Our target is a phage tail assembly protein from Rhizobium.

Here is the target sequence: MDAPADRSVKLQSPIRVDGAMVSELTLSVTEEGVADRLRSLRLIPGQVMTTGDWLAVITEMTGLPRSAVQALCRRDIIAAVEAALPMLPAVLDQSGAQQ

And here is our starting nanobody, numbered sequentially along the chain: QVQLQESGGGLVQAGGSLRLSCAASGRTISDYAMGWYRQAPGKEREFVATIFLGGVTDYADSVKGRFTISRDNAKNTVYLQMNSLKPEDTAVYYCAAQSNALNYWAFRAGKGVDYWGQGTQVTVSS

Computed backbone of the complex, before any changes:
Amino acid sequence: MDAPADRSVKLQSPIRVDGAMVSELTLSVTEEGVADRLRSLRLIPGQVMTTGDWLAVITEMTGLPRSAVQALCRRDIIAAVEAALPMLPAVLDQSGAQQ
Amino acid sequence: QVQLQESGGGLVQAGGSLRLSCAASGRTISDYAMGWYRQAPGKEREFVATIFLGGVTDYADSVKGRFTISRDNAKNTVYLQMNSLKPEDTAVYYCAAQSNALNYWAFRAGKGVDYWGQGTQVTVSS
Repeated sequence: MDAPADRSVKLQSPIRVDGAMVSELTLSVTEEGVADRLRSLRLIPGQVMTTGDWLAVITEMTGLPRSAVQALCRRDIIAAVEAALPMLPAVLDQSGAQQ
Repeated sequence: QVQLQESGGGLVQAGGSLRLSCAASGRTISDYAMGWYRQAPGKEREFVATIFLGGVTDYADSVKGRFTISRDNAKNTVYLQMNSLKPEDTAVYYCAAQSNALNYWAFRAGKGVDYWGQGTQVTVSS
């Protein structure tokens, strides 16, 4: 499976990152090191995730500080989850089949 | 409590098209991620497509470019437009729903499904 293209999420509630307001997330799994860091989370394909698990995934895919990702409102977290989800199979060598 | 009823299945020649519908009752689907799965005889149920609350879609590689999932919240219905059908698309197709974003990864794997439909048979002849 080829690596998925980057996905963007427009935030309903912008967050502050190092003094600048960020109103859009860019999620990537092709940036150097991202796939390895996602694998190091040791997630089992298709597991039930905690909020913390999803925030860790979003942190790695965006490259933002965890503290900034933790500031996302619930609606924006859900949007980020929706954007991240289709990107996970390529990283975990999962092609949508049940493991 | 949500009940899901699929329709639109049938027999079609290879290269043809079908549109599946999944009518929901009990609650509005506007708060649910909705998906389609399929199961051929002797095989495990497999993911086909998901549409999320924000309209983001996800497809199995085997159907990308041929199938389109959509929803009409006013009619409380989810659709699967299937074009360029192949004999290997032959299966029972199931509609599925999930309300909790934490379960979306499990939902894609067919594990964290809140509600399943009854299924509709699609048969593609060569």

Every structure and every shift in binding that follows comes from computation, not from measurement.

We begin with tyrosine in place of the nanobody's Trp105, and this replacement is predicted to diminish binding. The tryptophan, in CDR3, lies against the target loop from Leu43 through Gln47, along with Met49, and against the helical residues Trp54, Leu85, Leu88 and Leu92. With tyrosine, no reliable binding arrangement emerges, perhaps because a smaller, more polar ring fills this largely hydrophobic pocket poorly. The starting design remains our parent, the one we build on.

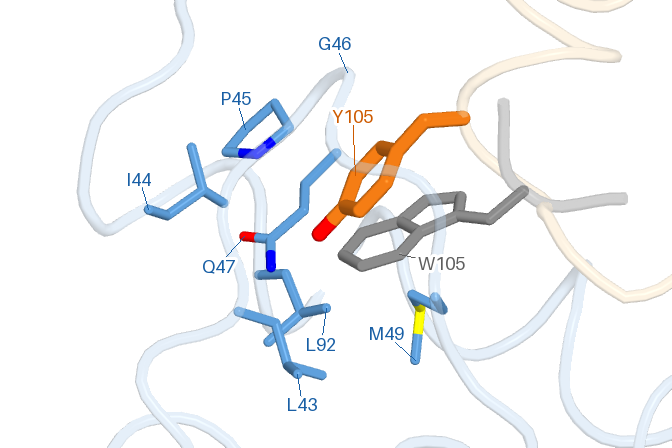
Tyrosine (orange) in place of Trp105 (gray), with target residues including Leu43, Met49 and Leu92 in blue. The close-ups each come from a single predicted structure, whose polar contacts are dashed; the text follows the consensus of the predictions, so the two can differ.

Now take arginine in place of Lys111, also in CDR3. The modelled interface improves. Lysine only grazes the target's Pro45 and Gly46, whereas arginine forms hydrogen bonds to their backbone. Its broad guanidinium group offers several donors, which plausibly suits the exposed carbonyls of a loop. This mutant becomes the parent.

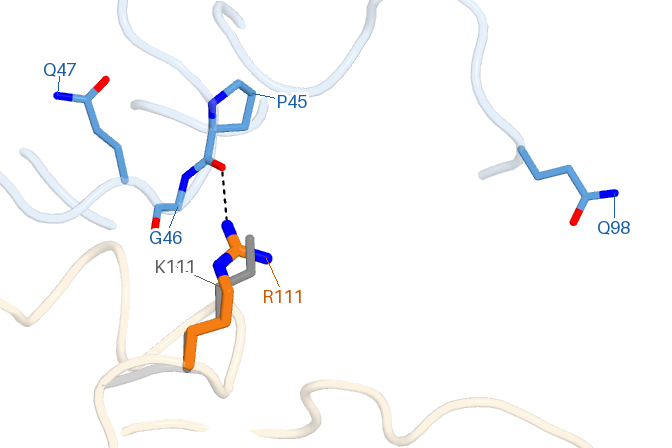
Arginine in place of Lys111, with target Pro45, Gly46, Gln47 and Gln98.

On that background we try tyrosine in place of Trp105 again, and the predicted effect is strongly negative. The parent's tryptophan spans the target's loop and helices, while the mutant cannot be placed with confidence. Evidently the new arginine does not compensate, so we keep tryptophan.

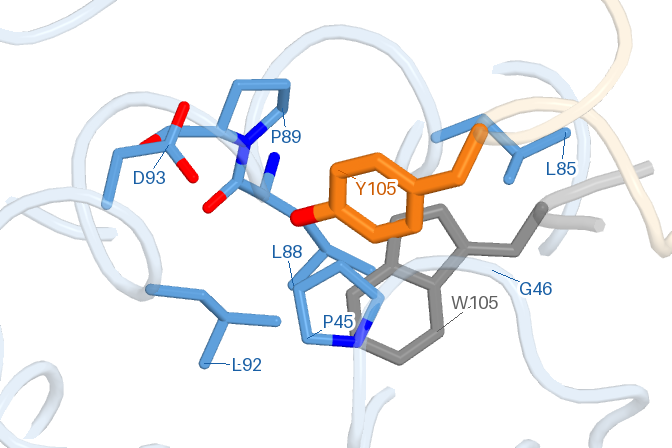
Tyrosine in place of Trp105, with target residues including Pro45, Leu85, Leu88 and Leu92.

Over in CDR2, leucine in place of Asp58 is far inferior by the score. The aspartate rests against the target's Pro86, and the mutant has no dependable bound structure. Leucine might seem a natural partner for a proline ring, so that contact alone does not explain the loss.

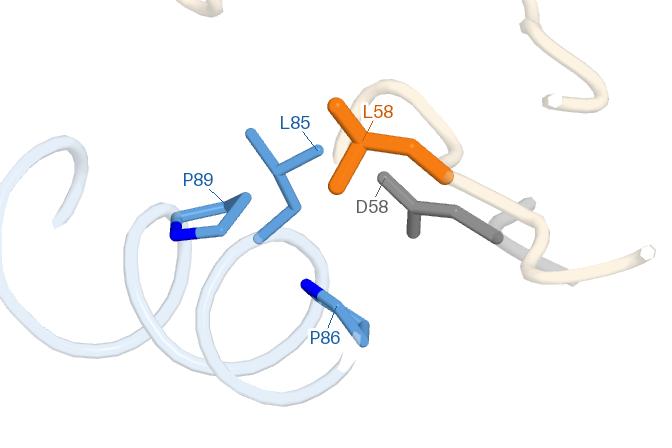
Leucine in place of Asp58, with target Leu85, Pro86 and Pro89.

The next mutant has isoleucine in place of Thr57 in CDR2 and serine in place of Leu102 in CDR3. The modelled interface deteriorates sharply. In the parent, Thr57 just brushes the target's Arg7 and Pro86, and Leu102 lightly meets target Met49, Thr50, Thr51 and Trp54. The mutant yields no convincing complex, and we cannot divide the blame between the replacements. Neither is kept.

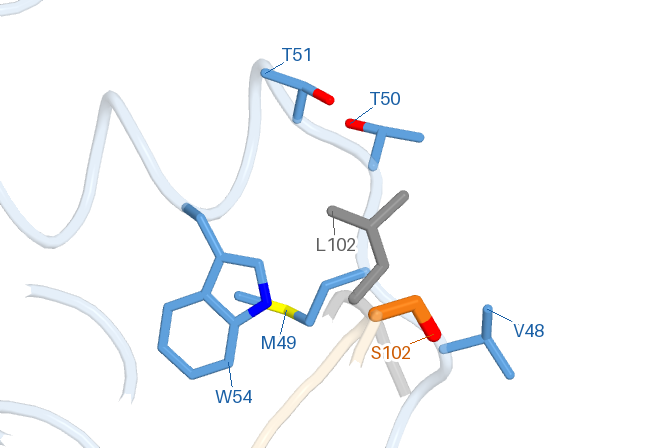
Serine in place of Leu102, laid onto the parent's pose, with target Val48 through Thr51 and Trp54.

What about tyrosine in place of Asp58? It is predicted to diminish binding greatly. Where aspartate sits against target Pro86, we now have no trustworthy arrangement to inspect. An aliphatic and an aromatic side chain have both fared badly, which suggests that aspartate's charge or compactness matters here.

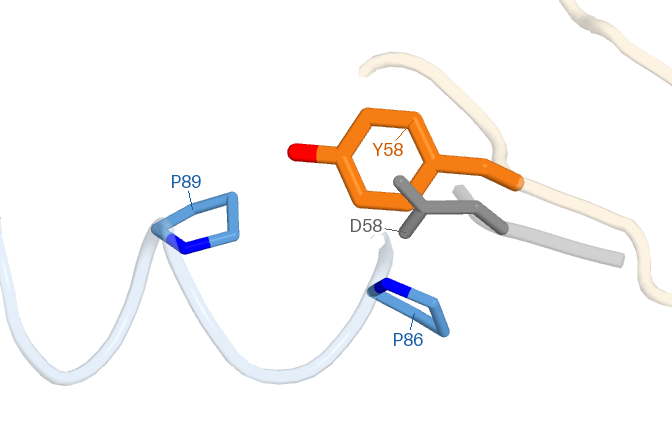
Tyrosine in place of Asp58, with target Pro86 and Pro89.

Back in CDR3, methionine in place of Arg108 has a strongly negative predicted effect. The parent's arginine makes only glancing contact with the target's Pro89, yet without it the nanobody's placement becomes uncertain. So slight a contact does not account for so large a change, and the arginine stays.

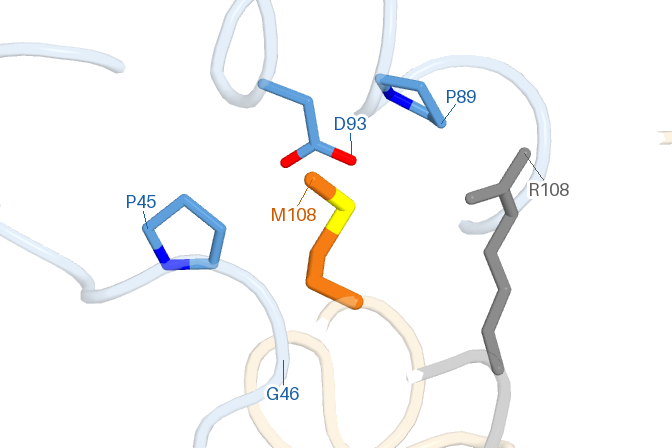
Methionine in place of Arg108, laid onto the parent's pose, with target Pro45, Gly46, Pro89 and Asp93.

With leucine in place of Trp105, the mutant is far inferior by the score. No well-defined complex succeeds the one in which tryptophan nestles among the target's Met49, Trp54 and leucines. Since leucine is itself hydrophobic, we can infer that oiliness is not enough, and that this pocket probably needs the broad, flat indole.

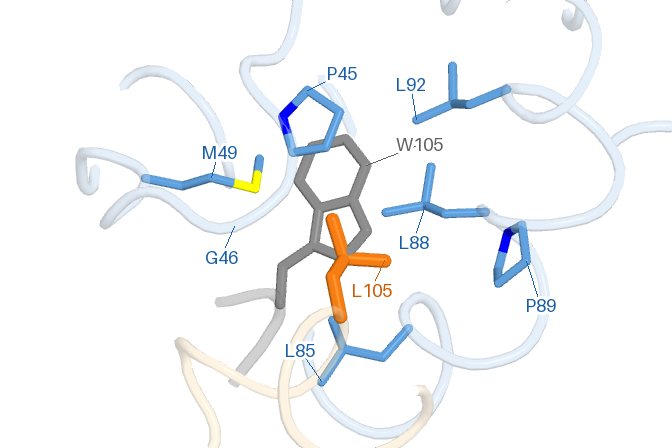
Leucine in place of Trp105, with target residues including Met49, Leu85, Leu88 and Leu92.

Now we put valine in place of both Leu102 and Trp105, and the modelled interface deteriorates severely. The parent has a light touch near target Thr51 from the first position and extensive pocket contacts from the second; the mutant has no credible fit. Shrinking the tryptophan could well be sufficient, but this pair does not isolate either replacement. We discard both.

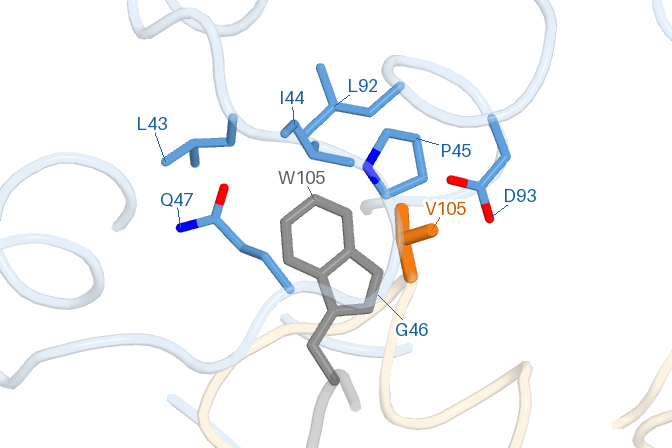
Valine in place of Trp105, laid onto the parent's pose, with target Leu43 through Gln47, Leu92 and Asp93.

Methionine in place of Leu102, on its own, is predicted to diminish binding substantially. Leucine only skims the target from Met49 to Thr51 and at Trp54, but with methionine the binding mode is unresolved. Perhaps the branched side chain helps shape CDR3, though the contacts themselves offer no explanation.

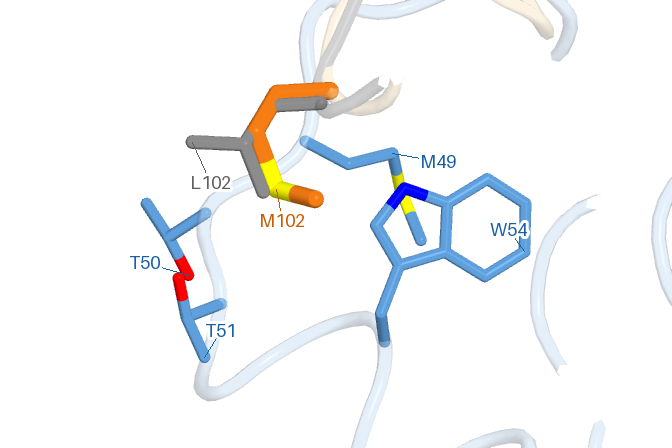
Methionine in place of Leu102, with target Met49, Thr50, Thr51 and Trp54.

Returning to CDR2, we try histidine in place of Phe52. The predicted effect is negative, and large. Phenylalanine leans on the target's helix at Glu82 and Leu85, while the histidine mutant finds no reliable position. A polar ring may be a poor partner for that leucine and the carbon stem of the glutamate.

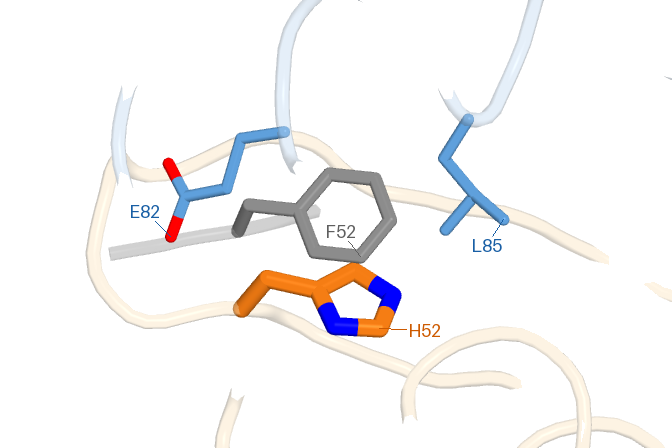
Histidine in place of Phe52, with target Glu82 and Leu85.

Tyrosine in place of Ala106, in CDR3, is far inferior to the parent by the score. Alanine lies just within reach of the target's Gly46, Gln47 and Val48. A bulky ring might crowd that loop, although we have no dependable structure of the mutant to check. The parent still carries only Arg111 as a change.

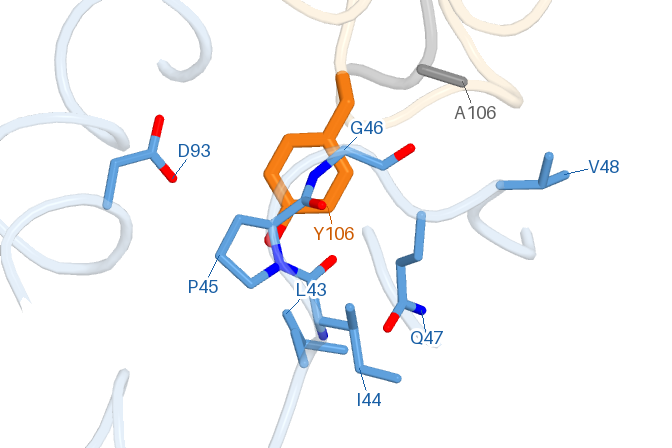
Tyrosine in place of Ala106, laid onto the parent's pose, with target Leu43 through Val48 and Asp93.

Next comes leucine in place of Phe52, which is predicted to boost binding. Leucine keeps the contacts with target Glu82 and Leu85, and the nanobody's Tyr104 now also settles against Leu85. Taken with the histidine result, this suggests that nonpolar character matters more here than an aromatic ring, and the smaller side chain may let its neighbours adjust. We carry Leu52 forward.

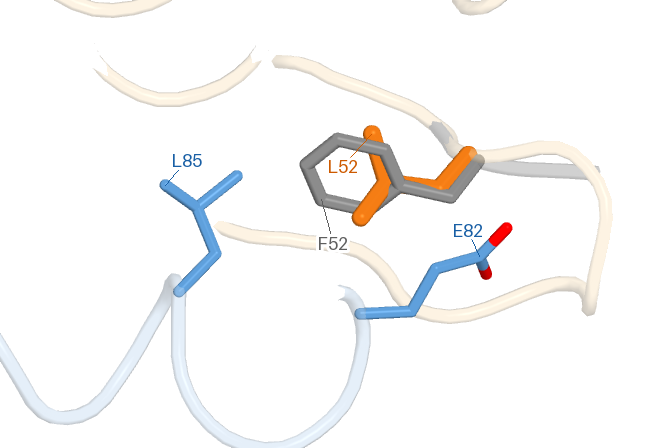
Leucine in place of Phe52, with target Glu82 and Leu85.

Staying in CDR2, we combine methionine in place of Leu52 with leucine in place of Gly54, and the modelled interface improves. Methionine holds on to target Glu82 and Leu85. Leu54 retains the backbone hydrogen bond that glycine makes to Glu82, and adds packing against the target's Ile78, Ala79 and Glu82. Elsewhere, the nanobody's Leu102 now presses on target Trp54, while its Tyr104 loses contact with target Leu85. Covering more nonpolar helix surface is a plausible reason for the gain, but neither replacement is tested alone. Both enter the parent.

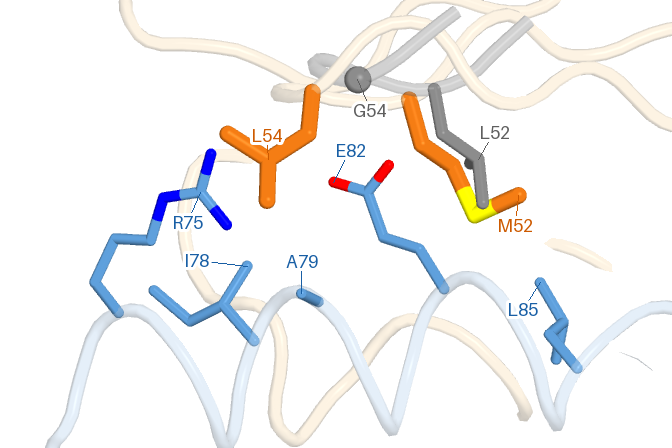
Methionine in place of Leu52 and leucine in place of Gly54, with target Arg75, Ile78, Ala79, Glu82 and Leu85.

Consider phenylalanine in place of Trp105 together with lysine in place of Arg111. The predicted effect is strongly negative. Phenylalanine keeps most of tryptophan's partners but loses target Gly46. Lysine gives up the hydrogen bonds to the backbone of target Pro45 and Gly46, and scarcely reaches the latter. The nanobody's Leu102 also loses its packing against target Trp54. Both replacements seem to loosen the hold on the same loop, though we cannot separate their shares, and the parent stands.

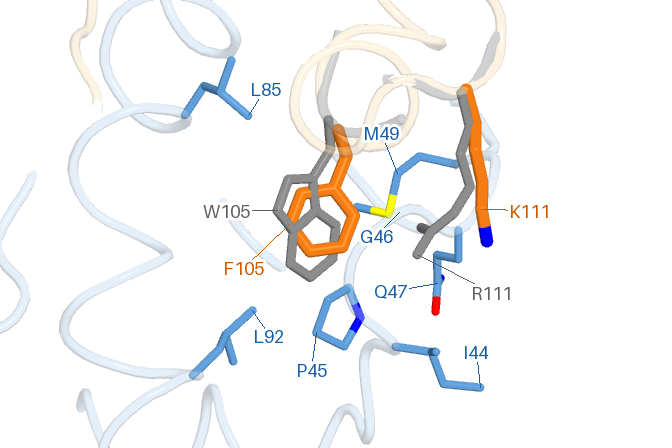
Phenylalanine in place of Trp105 and lysine in place of Arg111, with target residues including Pro45, Gly46 and Met49.

We put tyrosine in place of Trp105 in this parent too, and it is predicted to diminish binding greatly. Tryptophan's wide set of pocket contacts gives way to an uncertain complex. The remodelled CDR2 apparently cannot make up for the missing indole.

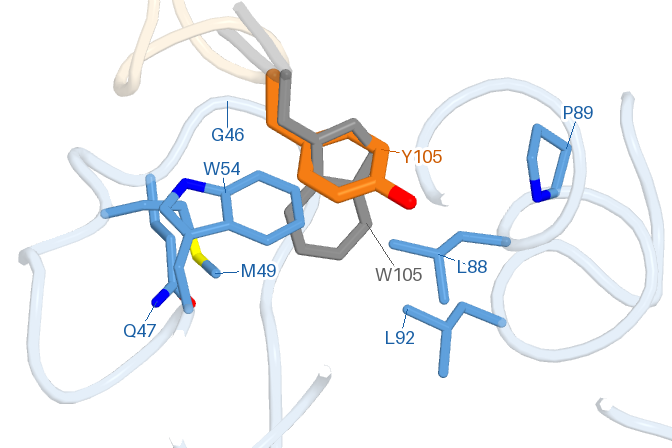
Tyrosine in place of Trp105, with target residues including Met49, Trp54, Leu88 and Leu92.

So our best design carries methionine in place of Phe52, leucine in place of Gly54 and arginine in place of Lys111. It is far superior to the starting nanobody by the score, and its interface is predicted with confidence.

Here is its sequence: QVQLQESGGGLVQAGGSLRLSCAASGRTISDYAMGWYRQAPGKEREFVATIMLLGVTDYADSVKGRFTISRDNAKNTVYLQMNSLKPEDTAVYYCAAQSNALNYWAFRAGRGVDYWGQGTQVTVSS

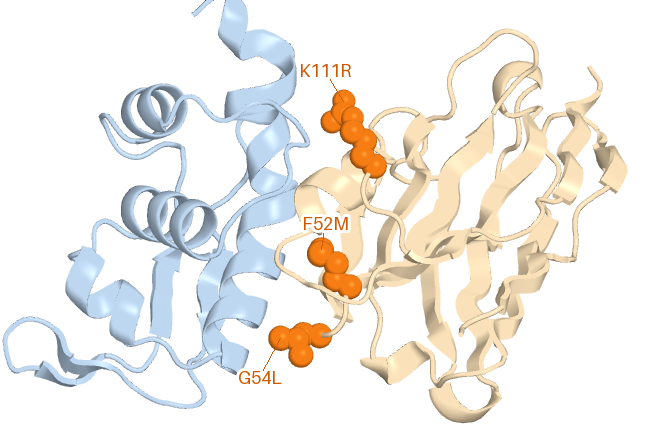
The whole final complex, with the target pale blue, the nanobody pale orange, and its changed side chains Met52, Leu54 and Arg111 as orange spheres.

What, then, does this target want from a binder? Above all, the predictions favor tryptophan at position 105, filling the hydrophobic pocket between the target's loop and helices. Alongside it, they favor arginine at 111, donating hydrogen bonds to that loop's backbone. Facing the target helix from Ile78 to Leu85, they favor a nonpolar side chain at 52, either leucine or, better still, methionine paired with leucine at 54. The nanobody's backbone at 53 and 54 bonds to target Glu82, and its Val56, Ala101 and Tyr104 add packing, though we have not varied those three.

The predictions argue against smaller side chains at 105, even aromatic ones, against histidine at 52, and against a bulky ring at 106. They also favor keeping the nanobody's Asp58, Leu102 and Arg108: a residue that makes only modest contact in a model is not necessarily free to change.